Tuning a minibinder against a retroviral integrase domain

The target was the integrase catalytic domain from the Gag-Pol polyprotein of Walleye dermal sarcoma virus. Retroviruses use integrase to insert a DNA copy of their genome into host DNA.

Target sequence: LPSRPFAHLQIDFVQMCVKKPMYALVIIDVFSKWPEIIPCNKEDAKTVCDILMKDIIPRWGLPDQIDSDQGTHFTAKISQELTHSIGVAWKLHCPGHPRSSGIVERTNRTLKSKIIKAQEQLQLSKWTEVLPYVLLEMRATPKKHGLSPHEIVMGRP

Starting binder, 86 residues: MFTEKSIKYLKRLVKPVRKAISFESRNPNVLKIMLEDLEFVIKHLSKDIEKSGNPSDEAKEVLEELKELYEETKEKYEKLLKKLKK

Computed backbone of the complex, before any changes:
Amino acid sequence: LPSRPFAHLQIDFVQMCVKKPMYALVIIDVFSKWPEIIPCNKEDAKTVCDILMKDIIPRWGLPDQIDSDQGTHFTAKISQELTHSIGVAWKLHCPGHPRSSGIVERTNRTLKSKIIKAQEQLQLSKWTEVLPYVLLEMRATPKKHGLSPHEIVMGRP
Amino acid sequence: MFTEKSIKYLKRLVKPVRKAISFESRNPNVLKIMLEDLEFVIKHLSKDIEKSGNPSDEAKEVLEELKELYEETKEKYEKLLKKLKK
Repeated sequence: LPSRPFAHLQIDFVQMCVKKPMYALVIIDVFSKWPEIIPCNKEDAKTVCDILMKDIIPRWGLPDQIDSDQGTHFTAKISQELTHSIGVAWKLHCPGHPRSSGIVERTNRTLKSKIIKAQEQLQLSKWTEVLPYVLLEMRATPKKHGLSPHEIVMGRP
Repeated sequence: MFTEKSIKYLKRLVKPVRKAISFESRNPNVLKIMLEDLEFVIKHLSKDIEKSGNPSDEAKEVLEELKELYEETKEKYEKLLKKLKK
């Protein structure tokens, strides 16, 4: 089990559209199930590194582990790019066959339908425009244990 | 332009968000992100209401509920920032 929120991340790319931005990088915090959905145009390790450095690490700190289904070569490149960019000794574990990859996979299965539904209900033509609505919904929705990602990351009363 | 579907979608957010902000927060980044998302939603709903010549009472009510959530979240965020800067 992760020791704290944002210590253990799962990542995956989802193709959203044929027009730019074509992909979403989906990042899920294993501890809280908090989602991040970031539009992007490439499915490579550099893109992951840039997003982590811009959007994740400044908010949540350095993760201890990143899981990806794209294999050991891809996760090694992520680790290499991050270590180089940070310039400080940092131990990041990127397993080749992560045990808990199912969280991001389940999230991805519903993500496209959530975005399409939100686009229809809100009458917004760009999928990126619905992200604040979809993320607010996902972060506010209680999981099976009764707490939402918002509530878990805010801390326990 | 708002629709019955869009108002129904937005109404589904109010109760869970209100529940979440009732928790005492130790994480200013969560509150800041909630403020950013609420601000975006409020801005776009306000634009849709302005464009409508005759917005429904339900649309105005949802907007006011979202604004109340925003202000409550902002107060908690500002209090937490002051506490952390001692």

The site was a largely helical surface of the target, with a nonpolar stretch at P132, Y133 and L136 and the charged E137 and R139 close by. Q121 and L122 lay toward one end, and W34, R59, W60 and the segment from H150 to M154 toward the other. The binder covered it with its first two helices and the loop between them.

All structures and outcomes here were computed, with each effect judged by comparing predicted interfaces, and nothing was measured. Each candidate was built on the template, the best design up to that point. Mutated residues always belong to the binder, and their contact partners to the target.

1. The first candidate combined L10F, R26Y and L31K. L10 had rested on the target's Y133, R26 had shared a backbone hydrogen bond with M154, and L31 had only brushed M154. The variant was predicted to associate less readily than the template, which stayed in place. F10 reached L122 as well as Y133, and K31 remained peripheral, but Y26 lost the backbone bond. Another formed between the binder's E24 and the target's R156, so the contacts do not clearly explain the decline.

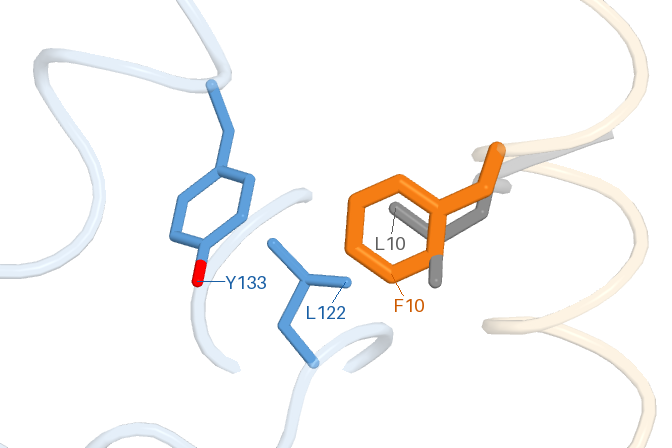
L10F beside the target's L122 and Y133, with the old side chain gray, the new one orange and target residues blue. The close-ups each come from a single predicted structure, whose polar contacts are dashed; the text goes by what most predictions agree on, which may be fewer bonds.

2. Next came E24P, V30R, I33S and D37F. E24 had grazed M154, while V30 and I33 had nestled against the target's W34, W60 and their neighbors. D37 had touched P132 and L136 and formed a salt bridge with R139. The set impaired modelled binding and was dropped. The binder adopted a different pose, with R30 on W60, S33 hydrogen-bonded to R4, and F37 against I57 and L62. Putting a long, charged residue in valine's nonpolar niche while removing the salt bridge may have undermined the original fit.

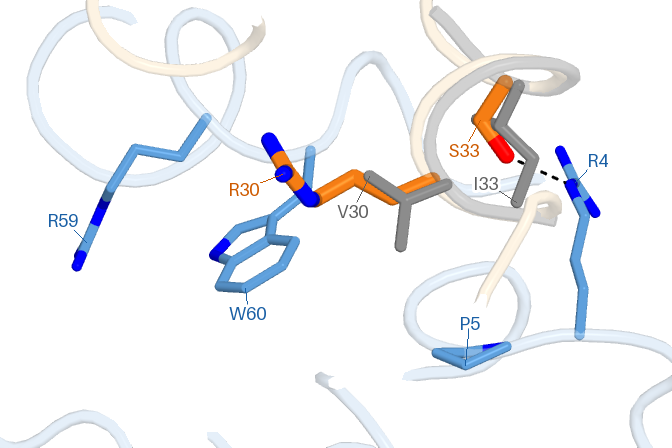
V30R and I33S with the target's R4, P5, R59 and W60, the old binder laid onto the new pose.

3. This candidate paired S25N, at a loop residue lying against M154, with D37L, at the salt bridge to R139. Its predicted hold on the target was weaker, and the template was kept. N25 still met M154, and L37 still met P132 and L136, but the bridge was gone. Leucine is close to aspartate in size, so the missing charge is a likely cause, although S25N may have contributed.

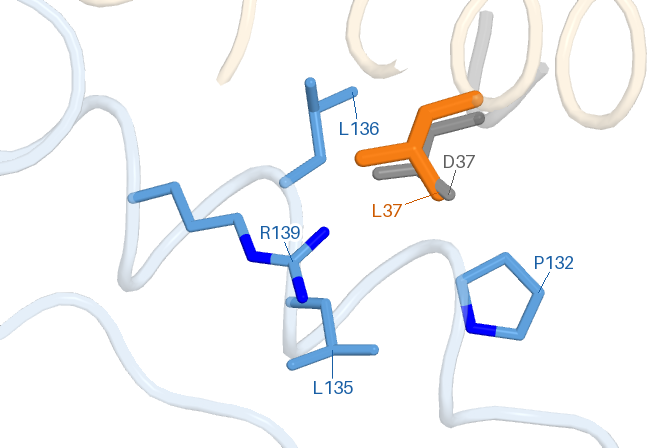
D37L with the target's P132, L135, L136 and R139.

4. K5R, F23Y and M34N were tried together. K5 had skimmed Q121, F23 had leaned on L147 and E151, and M34 had lain against H150. The mutations spared predicted affinity without clearly raising it, so the template stood. R5 stayed marginal, Y23 hydrogen-bonded to E151 but left L147, and N34 hydrogen-bonded to H150. The new polar bonds may simply have offset lost nonpolar contact.

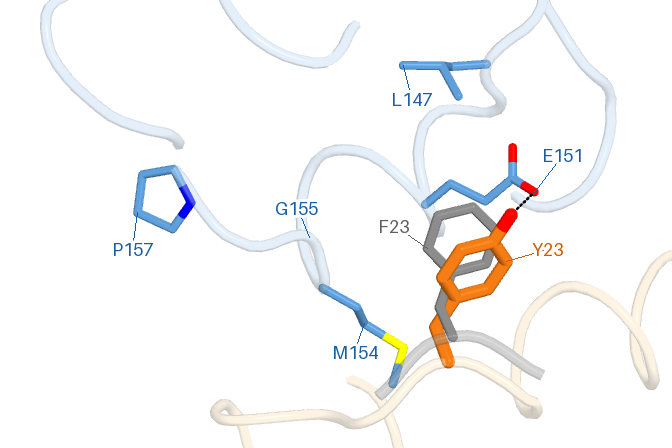
F23Y with the target's L147, E151, M154, G155 and P157.

5. L13N replaced a leucine resting on E137, and D37W replaced the aspartate paired with R139. According to the prediction, the pair made the binder far worse at holding the target, and it was discarded. No reliable bound arrangement emerged, leaving no new contacts to read. Plausibly, a polar residue at 13 and a bulky, uncharged ring at 37 disrupted the middle of both helices at once.

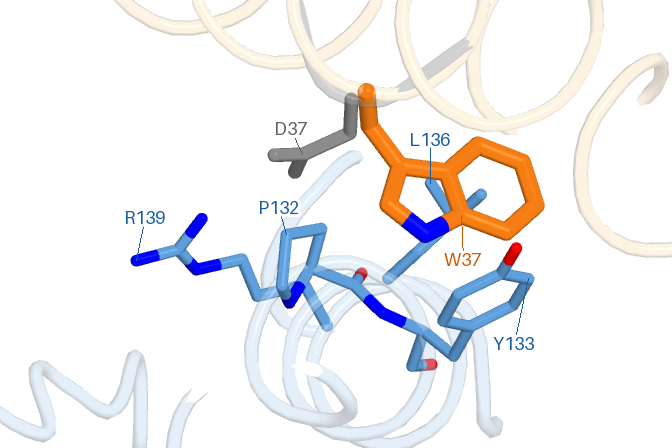
D37W with the target's P132, Y133, L136 and R139, the variant laid onto the earlier design's pose.

6. F23Y returned, now with I33T. F23 had contacted L147 and E151, and I33 had sat among the target's W34, R59 and W60. The variant was computed to associate more readily and became the template. Y23 hydrogen-bonded to E151 and spread along M154, G155, R156 and P157, while T33 kept W34 and hydrogen-bonded to R59. Each mutation added a hydroxyl to a similarly shaped side chain, which probably suited these partly polar surroundings. Neither was tested alone.

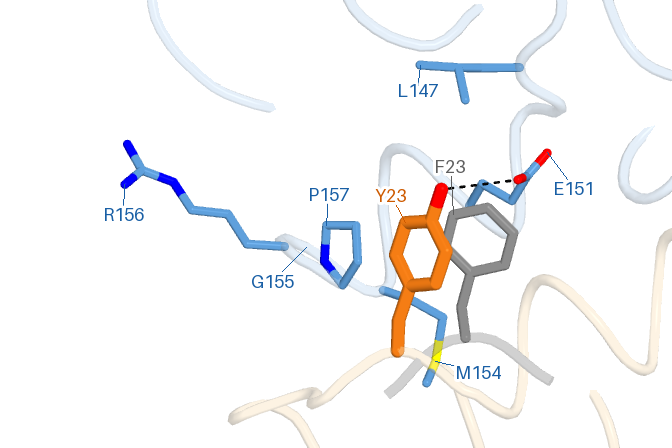
F23Y with the target's L147, E151, M154, G155, R156 and P157.

7. The next set was K5R, R26Y and D37F. In the new template, K5 and R26 had no lasting contact with the target, while D37 touched L136 and bridged to R139. Predicted binding was severely impaired, and the set was abandoned. The complex could not be modelled with confidence. D37F is the main suspect, since it alone removed an established interaction.

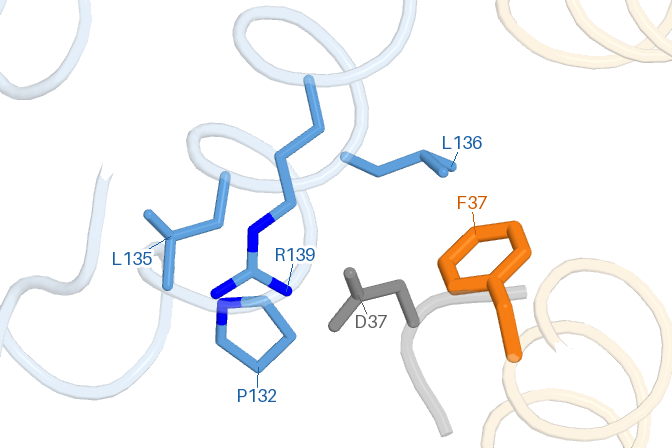
D37F with the target's P132, L135, L136 and R139.

8. This candidate carried R26Y, M34H, F40E and D57P. M34 had touched H150 and F40 had covered P132 and Y133, whereas R26 and the third helix's D57 made no steady contact. The modelled hold was stronger, and all four mutations entered the template. The binder's H34 hydrogen-bonded to H150 and fitted against the target's W34, L136 and R139. E40 kept only P132, Y26 brushed M154, and P57 stayed clear. Histidine's combination of a flat ring and polar nitrogens is an appealing explanation, though its effect was not isolated.

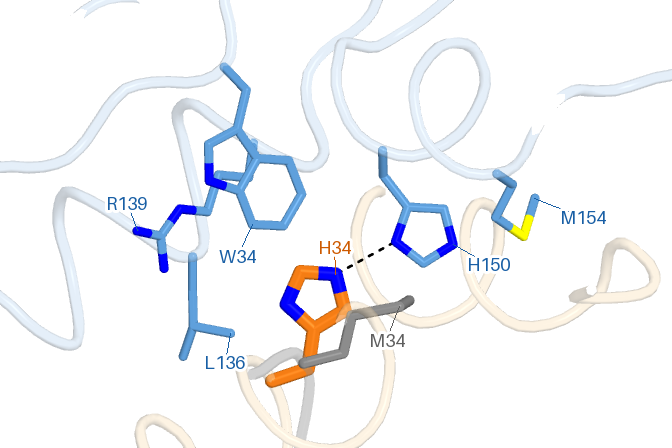
M34H with the target's W34, L136, R139, H150 and M154.

9. S6R, Y9D and A20G all altered the first helix. S6 had hydrogen-bonded to the backbone of Q121. Y9 had contacted A118, Q121, L122 and Y133 and hydrogen-bonded to E137, and A20 had sat against A140 and H150. The mutations badly compromised predicted affinity and were not kept. R6 touched Q121 and L122 without the hydrogen bonding, while D9 and G20 hardly reached the target. Losing tyrosine's broad ring probably mattered, and glycine may also have loosened the helix.

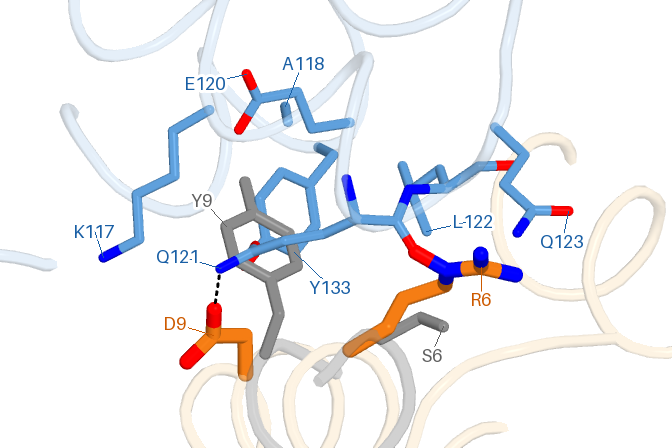
Y9D and S6R with the target's K117, A118, E120, Q121, L122, Q123 and Y133.

10. Then came M1I, L10A, L13F and D37S. M1 had engaged L122, Q123 and L124, and L10 had lain on L122 and Y133. L13 had spanned Y133, L136 and E137, and D37 had bridged to R139. The prediction made this binder worse at holding the target, so the template remained. I1 and A10 lost touch, F13 kept leucine's partners, and S37 gave up the salt bridge. Thinner nonpolar contact and the lost charge could each account for the result.

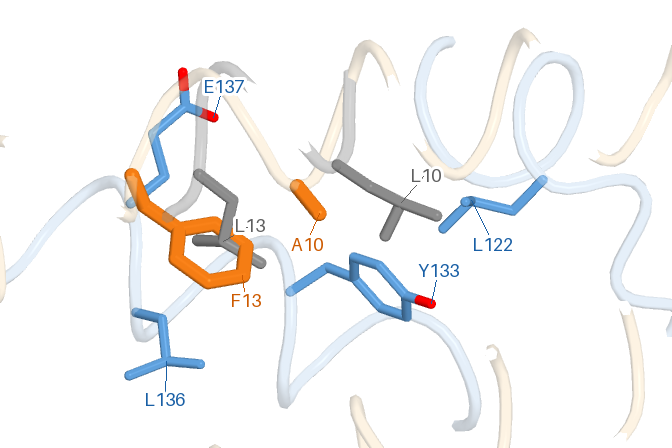
L13F and L10A with the target's L122, Y133, L136 and E137.

11. This candidate joined P16I, A20Q, N29E and T33I. P16 had touched A140, A20 had touched A140 and H150, and both N29 and T33 had hydrogen-bonded to R59. It was predicted to associate less readily and was set aside. I16 stayed on A140, and Q20 formed side-chain hydrogen bonds with S148 and H150. However, E29 left the interface, and I33 traded its bond to R59 for nonpolar contact. The losses around R59 may have outweighed any gain elsewhere.

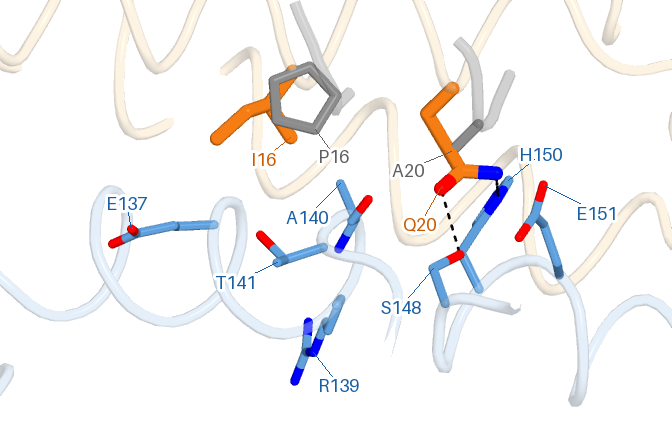
A20Q and P16I with the target's E137, R139, A140, T141, S148, H150 and E151.

12. V17T, L31F, D37E and V41F followed. V17 had contacted L136 and A140, L31 had grazed H150, D37 had paired with R139, and V41 had sat on P132 and Y133. The combination sharply impaired computed binding and went no further. E37 preserved the salt bridge, F31 reached M154, and F41 added L136. Yet T17 nearly lost L136, and the binder's H34 pulled away from the target's W34 and L136. The larger side chains may have crowded a close fit, and keeping the charge at 37 was not enough.

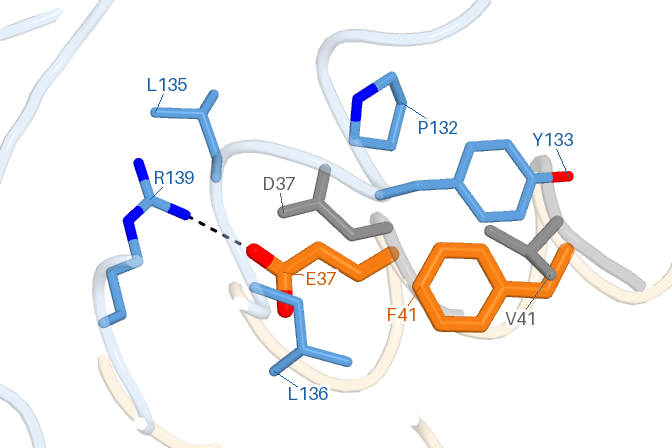
D37E and V41F with the target's P132, Y133, L135, L136 and R139.

13. L13F was combined with E24L and S25E. L13 had lain across Y133, L136 and E137, while E24 had skimmed M154 and S25 had rested on it. The predicted hold was much weaker, leaving the template unchanged. F13 kept the same partners, L24 reached H150 and M154, and E25 drew back. The binder's H34 also lost the target's W34 and R139. That hints at a shifted fit, but the contacts do not explain so large a drop.

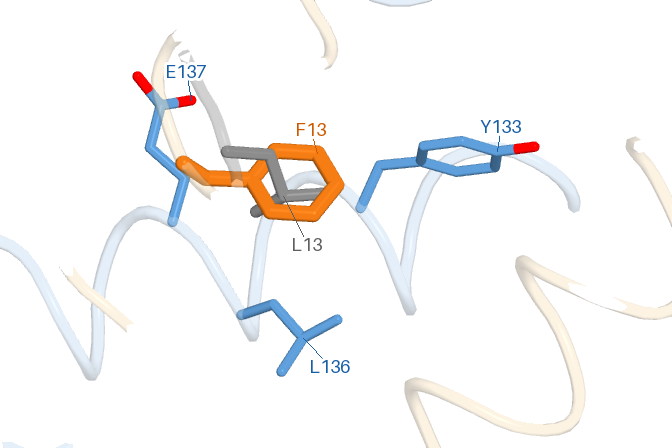
L13F with the target's Y133, L136 and E137.

14. This candidate paired K5R, at a lysine just brushing Q121, with A20Q, at the alanine against A140 and H150. The pair compromised predicted affinity and was not adopted. R5 stayed peripheral, and Q20 hydrogen-bonded to H150 and the backbone of A140. Meanwhile the binder's L13, V17 and Y23 lost Y133, A140 and M154, respectively. In this setting, glutamine may have gained its bonds at its neighbors' expense.

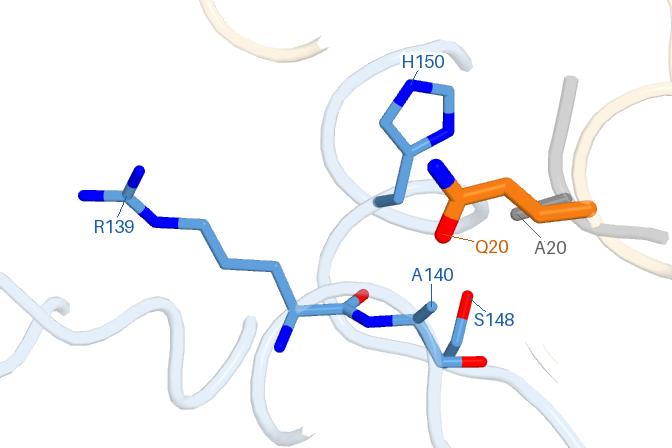
A20Q with the target's R139, A140, S148 and H150.

15. P16I and A20Q were tried alongside D48Y. P16 had touched A140, A20 had touched A140 and H150, and D48 had made no steady contact. According to the prediction, the binder became better at holding the target, and this candidate became the template. I16 covered E137 and A140, Q20 hydrogen-bonded to S148, E151 and H150, and Y48 reached L124. Candidate 11 had shared the first two mutations, so the difference likely came from adding Y48, retaining N29 and T33, or both.

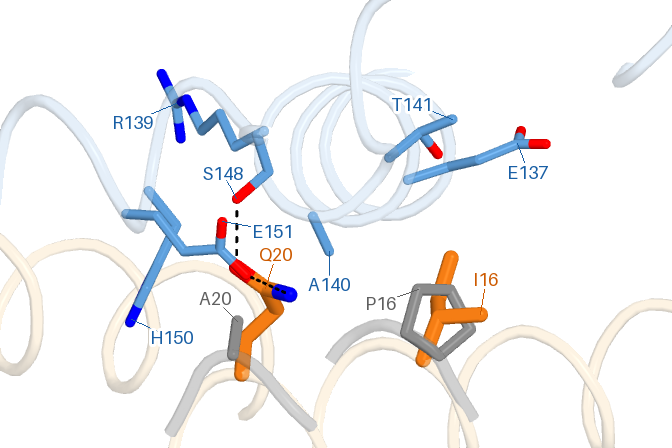
A20Q and P16I with the target's E137, R139, A140, T141, S148, H150 and E151.

Candidate 15 was the best design overall, with a confidently modelled interface and far better predicted binding than the start. It carried P16I, A20Q, F23Y, R26Y, I33T, M34H, F40E, D48Y and D57P.

Final sequence: MFTEKSIKYLKRLVKIVRKQISYESYNPNVLKTHLEDLEEVIKHLSKYIEKSGNPSPEAKEVLEELKELYEETKEKYEKLLKKLKK

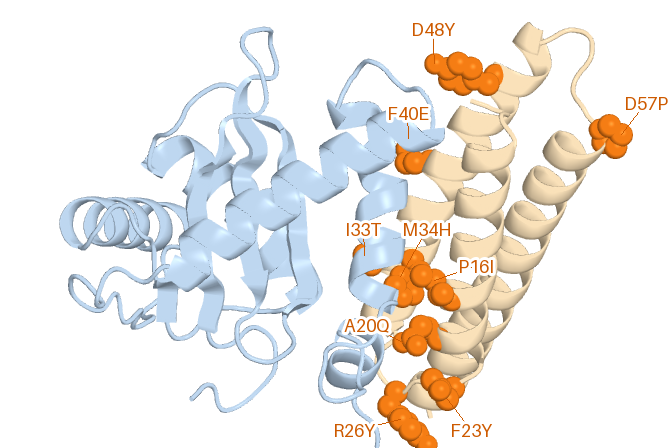
The whole final complex, with the target pale blue, the binder pale orange and side chains that differ from the start as orange spheres.

Because mutations came in groups, the lessons for single positions are inferences. The predictions favor a close nonpolar fit over the target's L122, Y133 and L136, supplied by the binder's Y9, L10, L13, V17 and V41, with V30 tucked against the target's W34 and W60. They also favor aspartate at binder position 37, facing R139. Every candidate that replaced it fared worse, even with glutamate.

Around that core, the predictions favor side chains that both fit closely and hydrogen-bond: the binder's N29 and T33 at the target's R59, and its H34 at H150. Binder tyrosines at 23 and 26 lay along the target's E151 to P157 in the final model, and one at 48 extended the interface to L124. Glutamine at 20 appeared in an improved design only together with I16, Y48 and intact bonds to R59. The changes to avoid, on these predictions, are shrinking the binder's Y9 or L10, putting a charge at 29 or 30, making 13 or 17 polar, and adding bulk at 13, 37 or 41.